User: The target is the chaperone NapD from Chromatiales.

Target sequence: MDASTRAAVLKGPGAGQLHVASVIVHCRPEKLQSLKAWLIEQEGVEIPVSSPEGKLVVVSESDSERAIADLMQMIGDRPGVLNTAMVYHEIIDNEDDSP

Starting binder sequence: NSEEEAKEKLVKEALAEIVELAGKPETPEILEKYKELIRKYPKVSQEDLHKASRTREEKIALVRFMAIFAFLVEEEPELGKEAPALYRALLENQ

Folding the sequences together gives this model.
């Protein structure tokens, strides 16, 4: 057990890692605007692109893989959501970005 | 060998372009630049880009890029044929 693991324990969740994931969402077109309005209220979430047909790219930054999974479930439970699929997931440690 | 060095150079160039585009709002003009980038590097794979990504900025830009690529391919399926190495990653995750 090294100092890196000890620091994670002392700082709590998310102190040593950033989780970044991208998700493609398909929803009924008439529900698109309400879904987008709800999504932008979620912390760490952005919508880089969407189409009138009800297709969205959702990018999420969070402190855990569990938070990403929870977000995907909440999106899938929204009215009119037909499909969610994770495209890419990256875990970023402080060591990866250290000067 | 010189082939592997040339590929590493192409991968780093592609990643640098991805990072530059990620700093700009996704307007129709920027989305067209994503398409141009995708066509420019048909042999660069998601795995190549992942291995080359070192900084937080690069890793976040790559996450965004792969989803933008998936979005664009659904609207323009021929783009997937023009970037088969990237397209393979989408098939493996779906």
């Amino acid at each position: 057990m090294d100092a890196s693991t000890r620091a994670a324990v002392l700082k709590g969740p998310g102190a040593g890692q950033l989780h970044v994931a991208s998700v493609i969402v398909h929803c009924r077109p008439e529900k698109l605007q309400s879904l987008k309005a709800w999504l932008i209220e979620q912390e760490g979430v952005e919508i880089p692109v969407s189409s009138p047909e009800g297709k969205l790219v959702v990018v999420s930054e969070s402190d855990s893989e569990r938070a990403i999974a929870d977000l995907m479930q909440m999106i899938g439970d929204r009215p009119g959501v037909l499909n969610t699929a994770m495209v890419y997931h990256e875990i970023i440690d402080n060591e990866d970005d250290s000067p | 060998n010189s082939e592997e060095e040339a590929k590493e150079k192409l991968v780093k160039e592609a990643l640098a372009e991805i990072v530059e585009l990620a700093g700009k709002p996704e307007t129709p003009e920027i989305l067209e630049k994503y398409k141009e980038l995708i066509r420019k590097y048909p042999k660069v794979s998601q795995e190549d880009l992942h291995k080359a990504s070192r900084t937080r900025e690069e890793k976040i830009a790559l996450v965004r890029f792969m989803a933008i690529f998936a979005f664009l391919v659904e609207e323009e399926p021929e783009l997937g044929k023009e970037a088969p190495a990237l397209y393979r990653a989408l098939l493996e995750n779906q």

All structures and effects on binding here are computed predictions, not measurements.

Up, down, or flat: binding after V63M in the binder?

Model: Down sharply, by prediction. The binder's V63, on helix 4, packs against the target's V20, A21, S22 and Y88 and makes a backbone hydrogen bond to S22. Methionine reaches the target's H89 and E90 but loses S22, while the binder's A67 leaves the target's V87. The longer side chain probably unseats the helix.

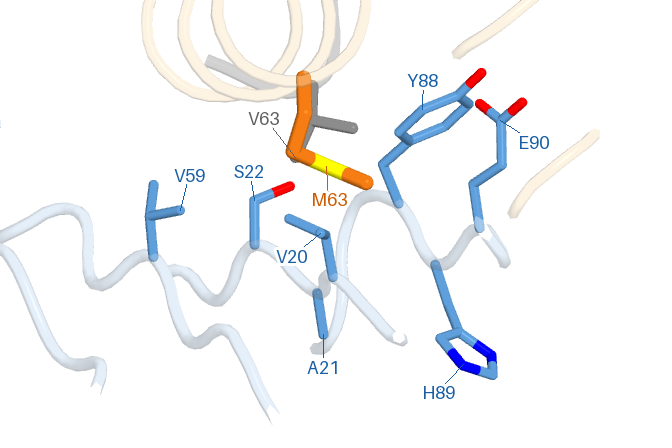
V63M near the target's V20, S22 and Y88, with the old side chain gray, the new one orange and target residues blue. In every panel, a dashed line is a polar contact in that particular model; the text follows the consensus of the predictions, so the two can differ.

User: Predict the outcome of K59Y on complex formation with the target.

Model: Complex formation is predicted to be essentially unaffected. The binder's K59, also on helix 4, lies against the target's E90 and I92 and forms a salt bridge with E90. Tyrosine keeps only I92, which suggests the salt bridge is dispensable. The starting design remains the baseline.

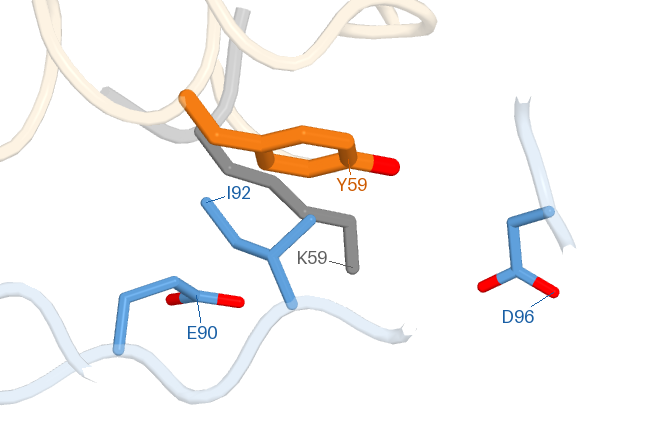
K59Y beside the target's E90 and I92.

User: How would A67V change the binder's engagement with the target?

Model: It greatly weakens predicted engagement. The binder's A67, on helix 4, rests on the target's V57 and V87, and valine adds the target's S22 and I24. More contact need not mean a better fit: a branched side chain may wedge the helix away from these strands.

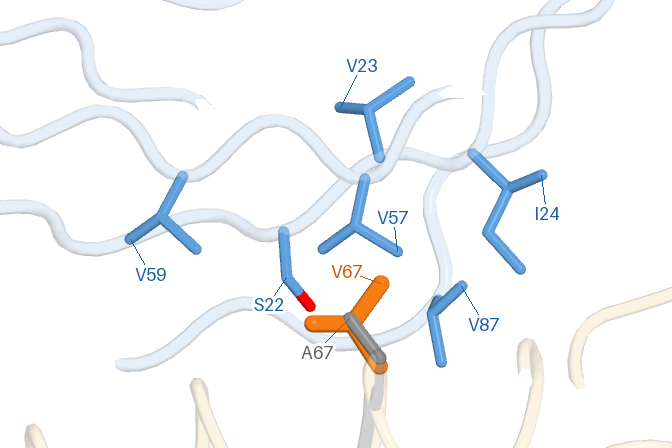
A67V among the target's S22, I24, V57 and V87.

User: Is binding up, down, or flat after K59R?

Model: Flat, in the prediction. Arginine preserves both the salt bridge to the target's E90 and the packing on its I92. One long, positive side chain appears to stand in for another, and the baseline keeps lysine.

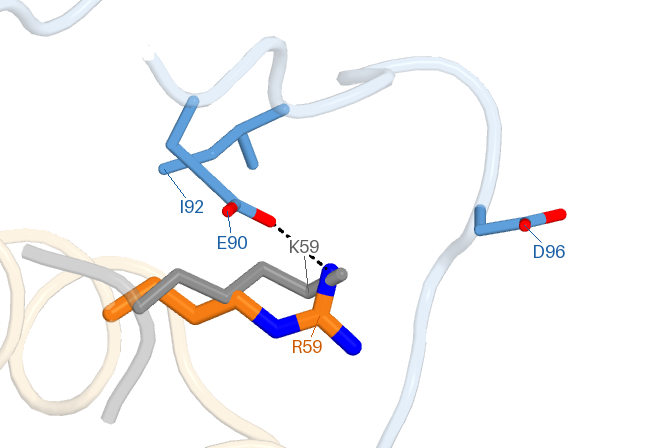
K59R with the target's E90 and I92.

User: What does E74R do to complex formation?

Model: Complex formation is predicted to be strongly disfavoured. The binder's E74, on helix 4, hydrogen-bonds to the target's H26 and forms a salt bridge with its K55. Arginine loses both and lies on the target's I24 instead, and the binder's A67 loses the target's V87. Putting a positive charge near K55 likely turns attraction into repulsion.

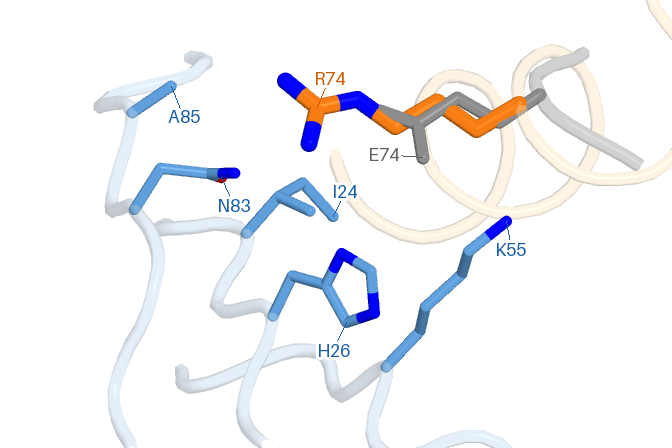
E74R near the target's I24, H26 and K55.

User: How would R64N change engagement?

Model: Engagement is expected to be much weaker. The binder's R64 extends from helix 4 to form a salt bridge with E46 in a target loop. Asparagine, shorter and neutral, only packs against the target's P48, so the lost charge pair is the likely cause.

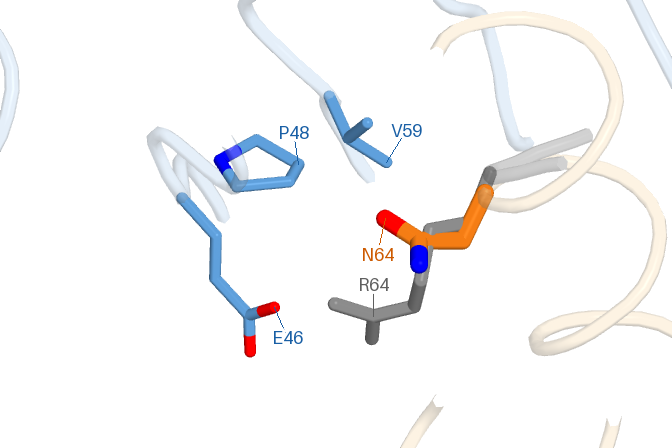
R64N alongside the target's E46 and P48.

User: Up, down, or flat after Q46L?

Model: Predicted binding goes up. The binder's Q46, on helix 3, both packs against and hydrogen-bonds to the target's Y88. Leucine gives up the bond but keeps the packing. A nonpolar side chain may suit the aromatic ring better, and costs less to take out of water. Q46L joins the baseline.

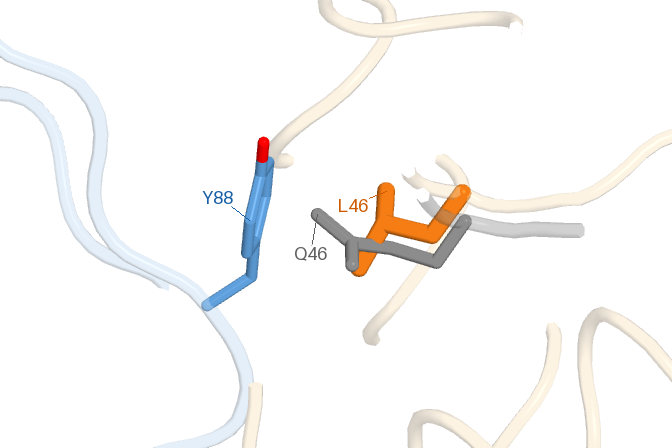
Q46L next to the target's Y88.

User: Predict the outcome of V63W on complex formation.

Model: It is predicted to be heavily disfavoured. Tryptophan spreads onto the target's V59, S60 and E61 and hydrogen-bonds to its S22 and the backbone of A21. Meanwhile, the binder's H50 loses its bond to the target's Y88, and the binder's R56 and I60 come off the target's I92 and V20, respectively. As with methionine, extra bulk seems to disturb the surrounding interface.

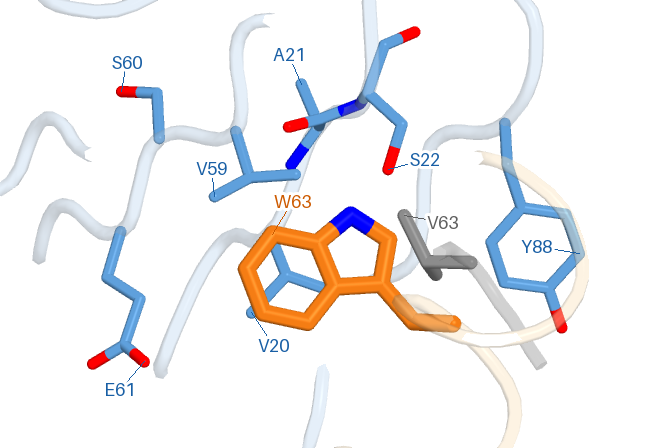
V63W among the target's A21, S22, V59, E61 and Y88.

User: How would R54K affect engagement?

Model: It leaves predicted engagement about the same. The binder's R54 sits in a loop with no lasting hold on the target, and lysine has none either. The baseline keeps arginine.

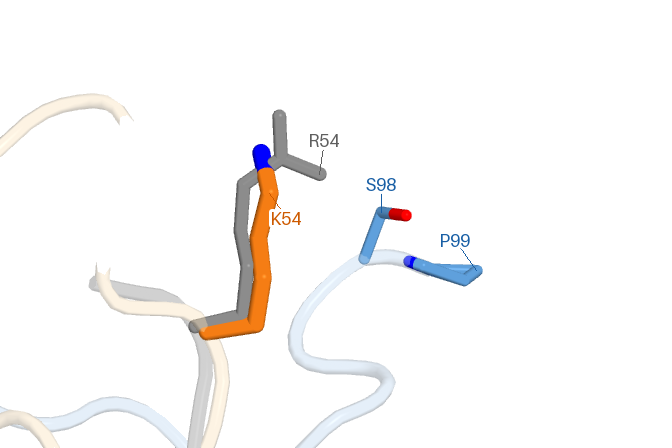
R54K with the target's S98 and P99.

User: Binding after F71N: up, down, or flat?

Model: Down, as modelled. The binder's F71, on helix 4, covers the target's V49, S50, S51, K55 and V57, with a backbone hydrogen bond to K55. Asparagine bonds to K55 but packs only there and on V57. The binder's H50, A67 and A70 also lose contacts with the target's Y88, V57 and I24, respectively. A small polar group probably cannot replace the ring's broad surface.

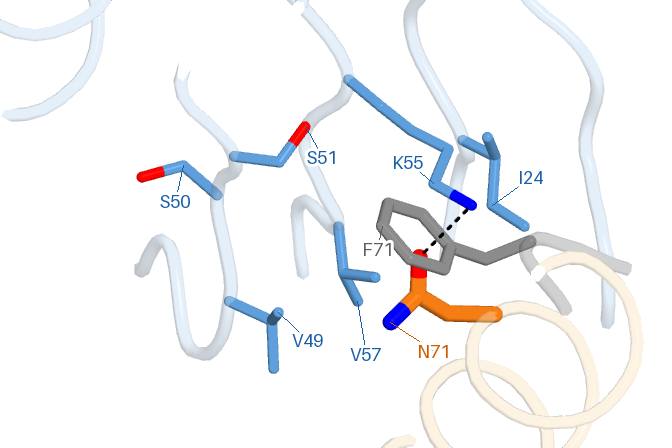
F71N near the target's V49, S50, K55 and V57.

User: What is the outcome of F71Y for complex formation?

Model: Little change is predicted. Tyrosine still covers the target's V49, S50, K55 and V57 and keeps the backbone bond, dropping only S51. The ring seems to be what matters, and the hydroxyl brings no evident gain, so phenylalanine stays.

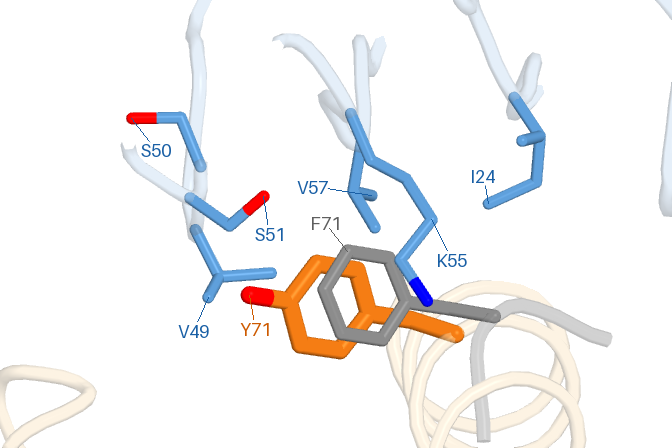
F71Y against the target's V49, S50, K55 and V57.

User: How would K59Q change engagement?

Model: It weakens predicted engagement. In the current baseline, the binder's K59 packs on the target's E90 and I92 without a salt bridge. Glutamine keeps only I92, and the binder's H50 and A70 lose their links to the target's Y88 and I24. Tyrosine also gave up E90 on the earlier baseline without penalty, so charge alone is not a sufficient explanation. Glutamine may simply offer less packing surface.

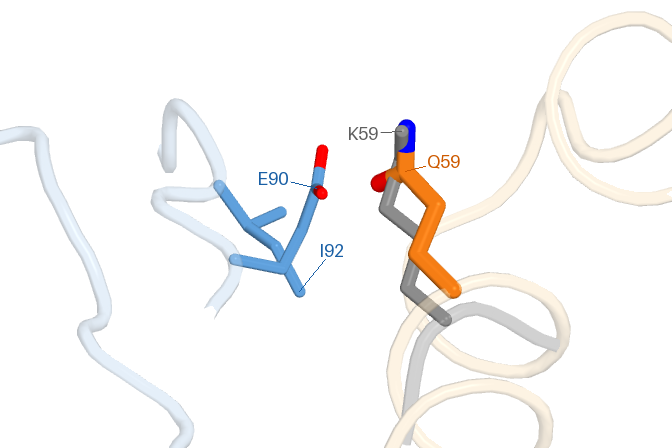
K59Q beside the target's E90 and I92.

User: Up, down, or flat with R54Q?

Model: The prediction is flat. Where the binder's R54 has no stable contact, glutamine just grazes the target's D96. This loop position apparently does not need its positive charge, and the baseline is unchanged.

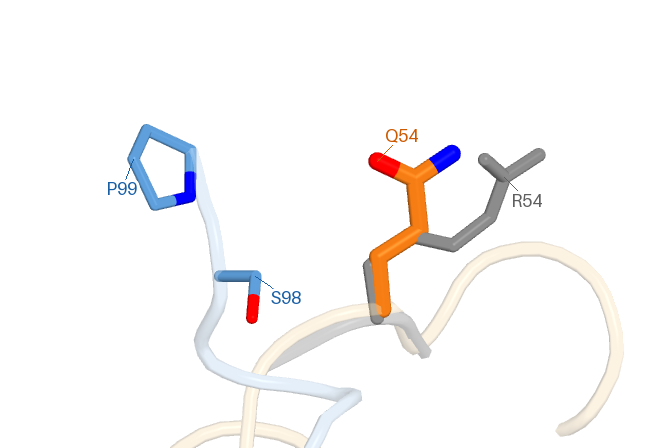
R54Q with the target's S98 and P99.

User: Predict the effect of V63P on complex formation.

Model: It is predicted to be largely unaffected. Proline keeps the target's V20, Y88 and E90 and the backbone bond to S22, though it no longer packs on A21 or S22. The binder's I60 shifts from the target's V20 to L18 and I92, which the binder's R56 vacates. Proline often strains a helix, but its compactness may suit a site that disfavours methionine and tryptophan. Valine stays.

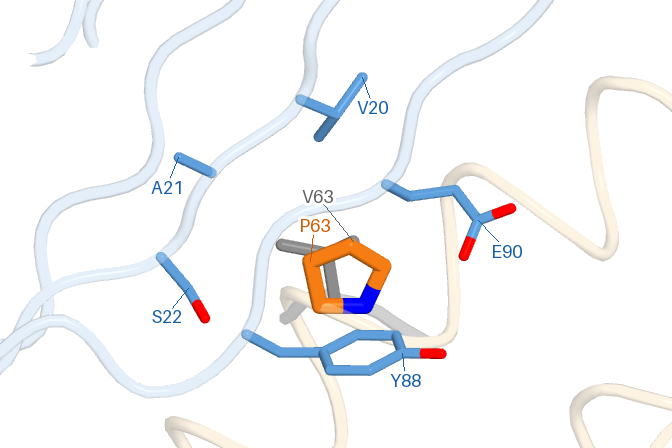
V63P among the target's V20, S22, Y88 and E90.

User: What would F71V do to engagement?

Model: Engagement is predicted to weaken. Valine reaches only the target's I24 and K55. The binder's A70 loses the target's I24 and V87, and its E74 loses the bond to the target's H26. The binder does gain a salt bridge from K59 to the target's E90 and packing from I68 on the target's V49, but apparently too little to compensate. Being nonpolar seems insufficient without the ring's size.

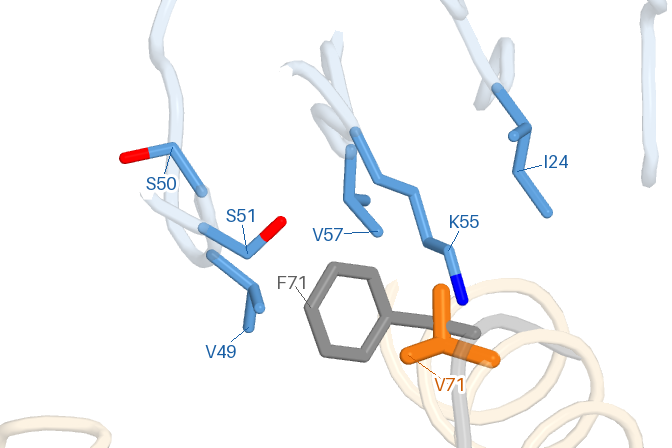
F71V near the target's I24, V49, K55 and V57.

User: Does N93R send binding up, down, or leave it flat?

Model: Flat, according to the prediction. The binder's N93, on helix 6, only brushes the target's M86 and V87 in this baseline. Arginine lies against the target's Y88 instead, a peripheral contact that seems to add little, and is not carried forward.

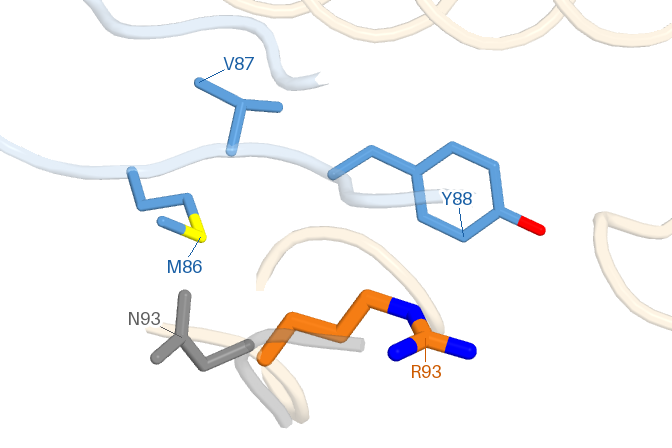
N93R beside the target's M86, V87 and Y88.

User: Predict the outcome of A67G on complex formation.

Model: Complex formation is predicted to be favoured. The binder's A67 packs on the target's V57 and V87, whereas glycine only skims those and S22. The binder's I68 gains contact with the target's P48. Given the large penalty for valine, space here looks tight, and removing the methyl group may let helix 4 settle closer. A67G joins Q46L in the baseline.

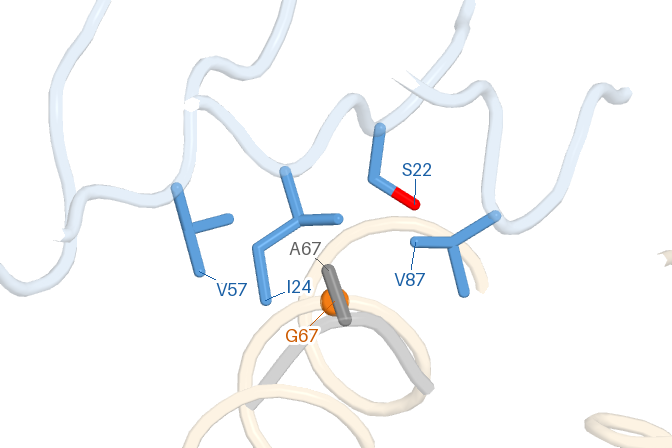
A67G facing the target's S22, I24, V57 and V87.

User: How would L90I change engagement?

Model: Predicted engagement is about unchanged. The binder's L90, on helix 6, has only a glancing contact with the target's V87, and isoleucine has no persistent one. The binder's L31 also leaves the target's V49. Neither contact seems essential, and leucine stays.

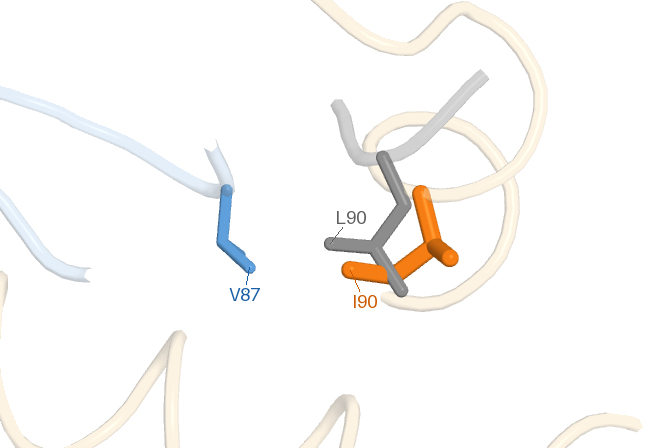
L90I near the target's V87.

User: Up, down, or flat: binding after L31V?

Model: Flat, as computed. The binder's L31, on helix 2, packs on the target's V49, which the shorter valine hardly reaches. The binder's E26 picks up that contact, while its F71 loses the target's S51. These small shifts may offset each other, and the baseline stands.

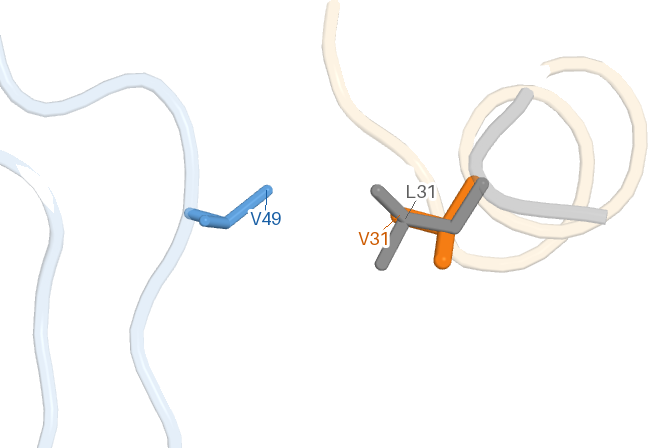
L31V beside the target's V49.

User: Which design is best overall?

Model: The one carrying Q46L and A67G. It is predicted to bind far better than the starting design, and its interface is modelled with confidence.

Final binder sequence: NSEEEAKEKLVKEALAEIVELAGKPETPEILEKYKELIRKYPKVSLEDLHKASRTREEKIALVRFMGIFAFLVEEEPELGKEAPALYRALLENQ

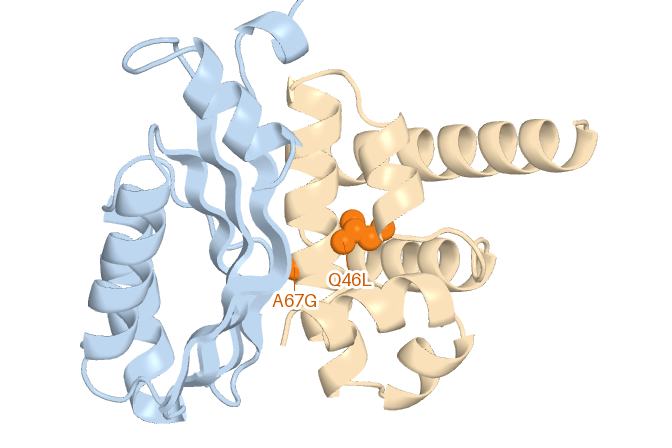
The final complex, with the target pale blue, the binder pale orange and the substituted positions, Q46L and A67G, as orange spheres.

User: What does this target want from a binder?

Model: The predictions favour a helix lying close against the target's strands, with compact residues where the two meet. On the binder, that means valine or proline at 63, facing the target's V20, S22 and Y88, and glycine at 67, facing its V57 and V87. They also favour an aromatic ring at binder position 71, covering the target's V49, S50, K55 and V57, and leucine over glutamine at 46, against the target's Y88.

Complementary charges flank this core: the binder's R64 pairs with the target's E46, and its E74 with the target's K55 and H26. Binder position 59, by the target's I92, tolerates lysine, arginine or tyrosine but fares worse with glutamine. The substitutions tried at binder positions 31, 54, 90 and 93 make little predicted difference.

The predictions argue against added bulk at 63 or 67, small side chains at 71, and giving up the charge pairs at 64 or 74, even when the replacement touches more of the target.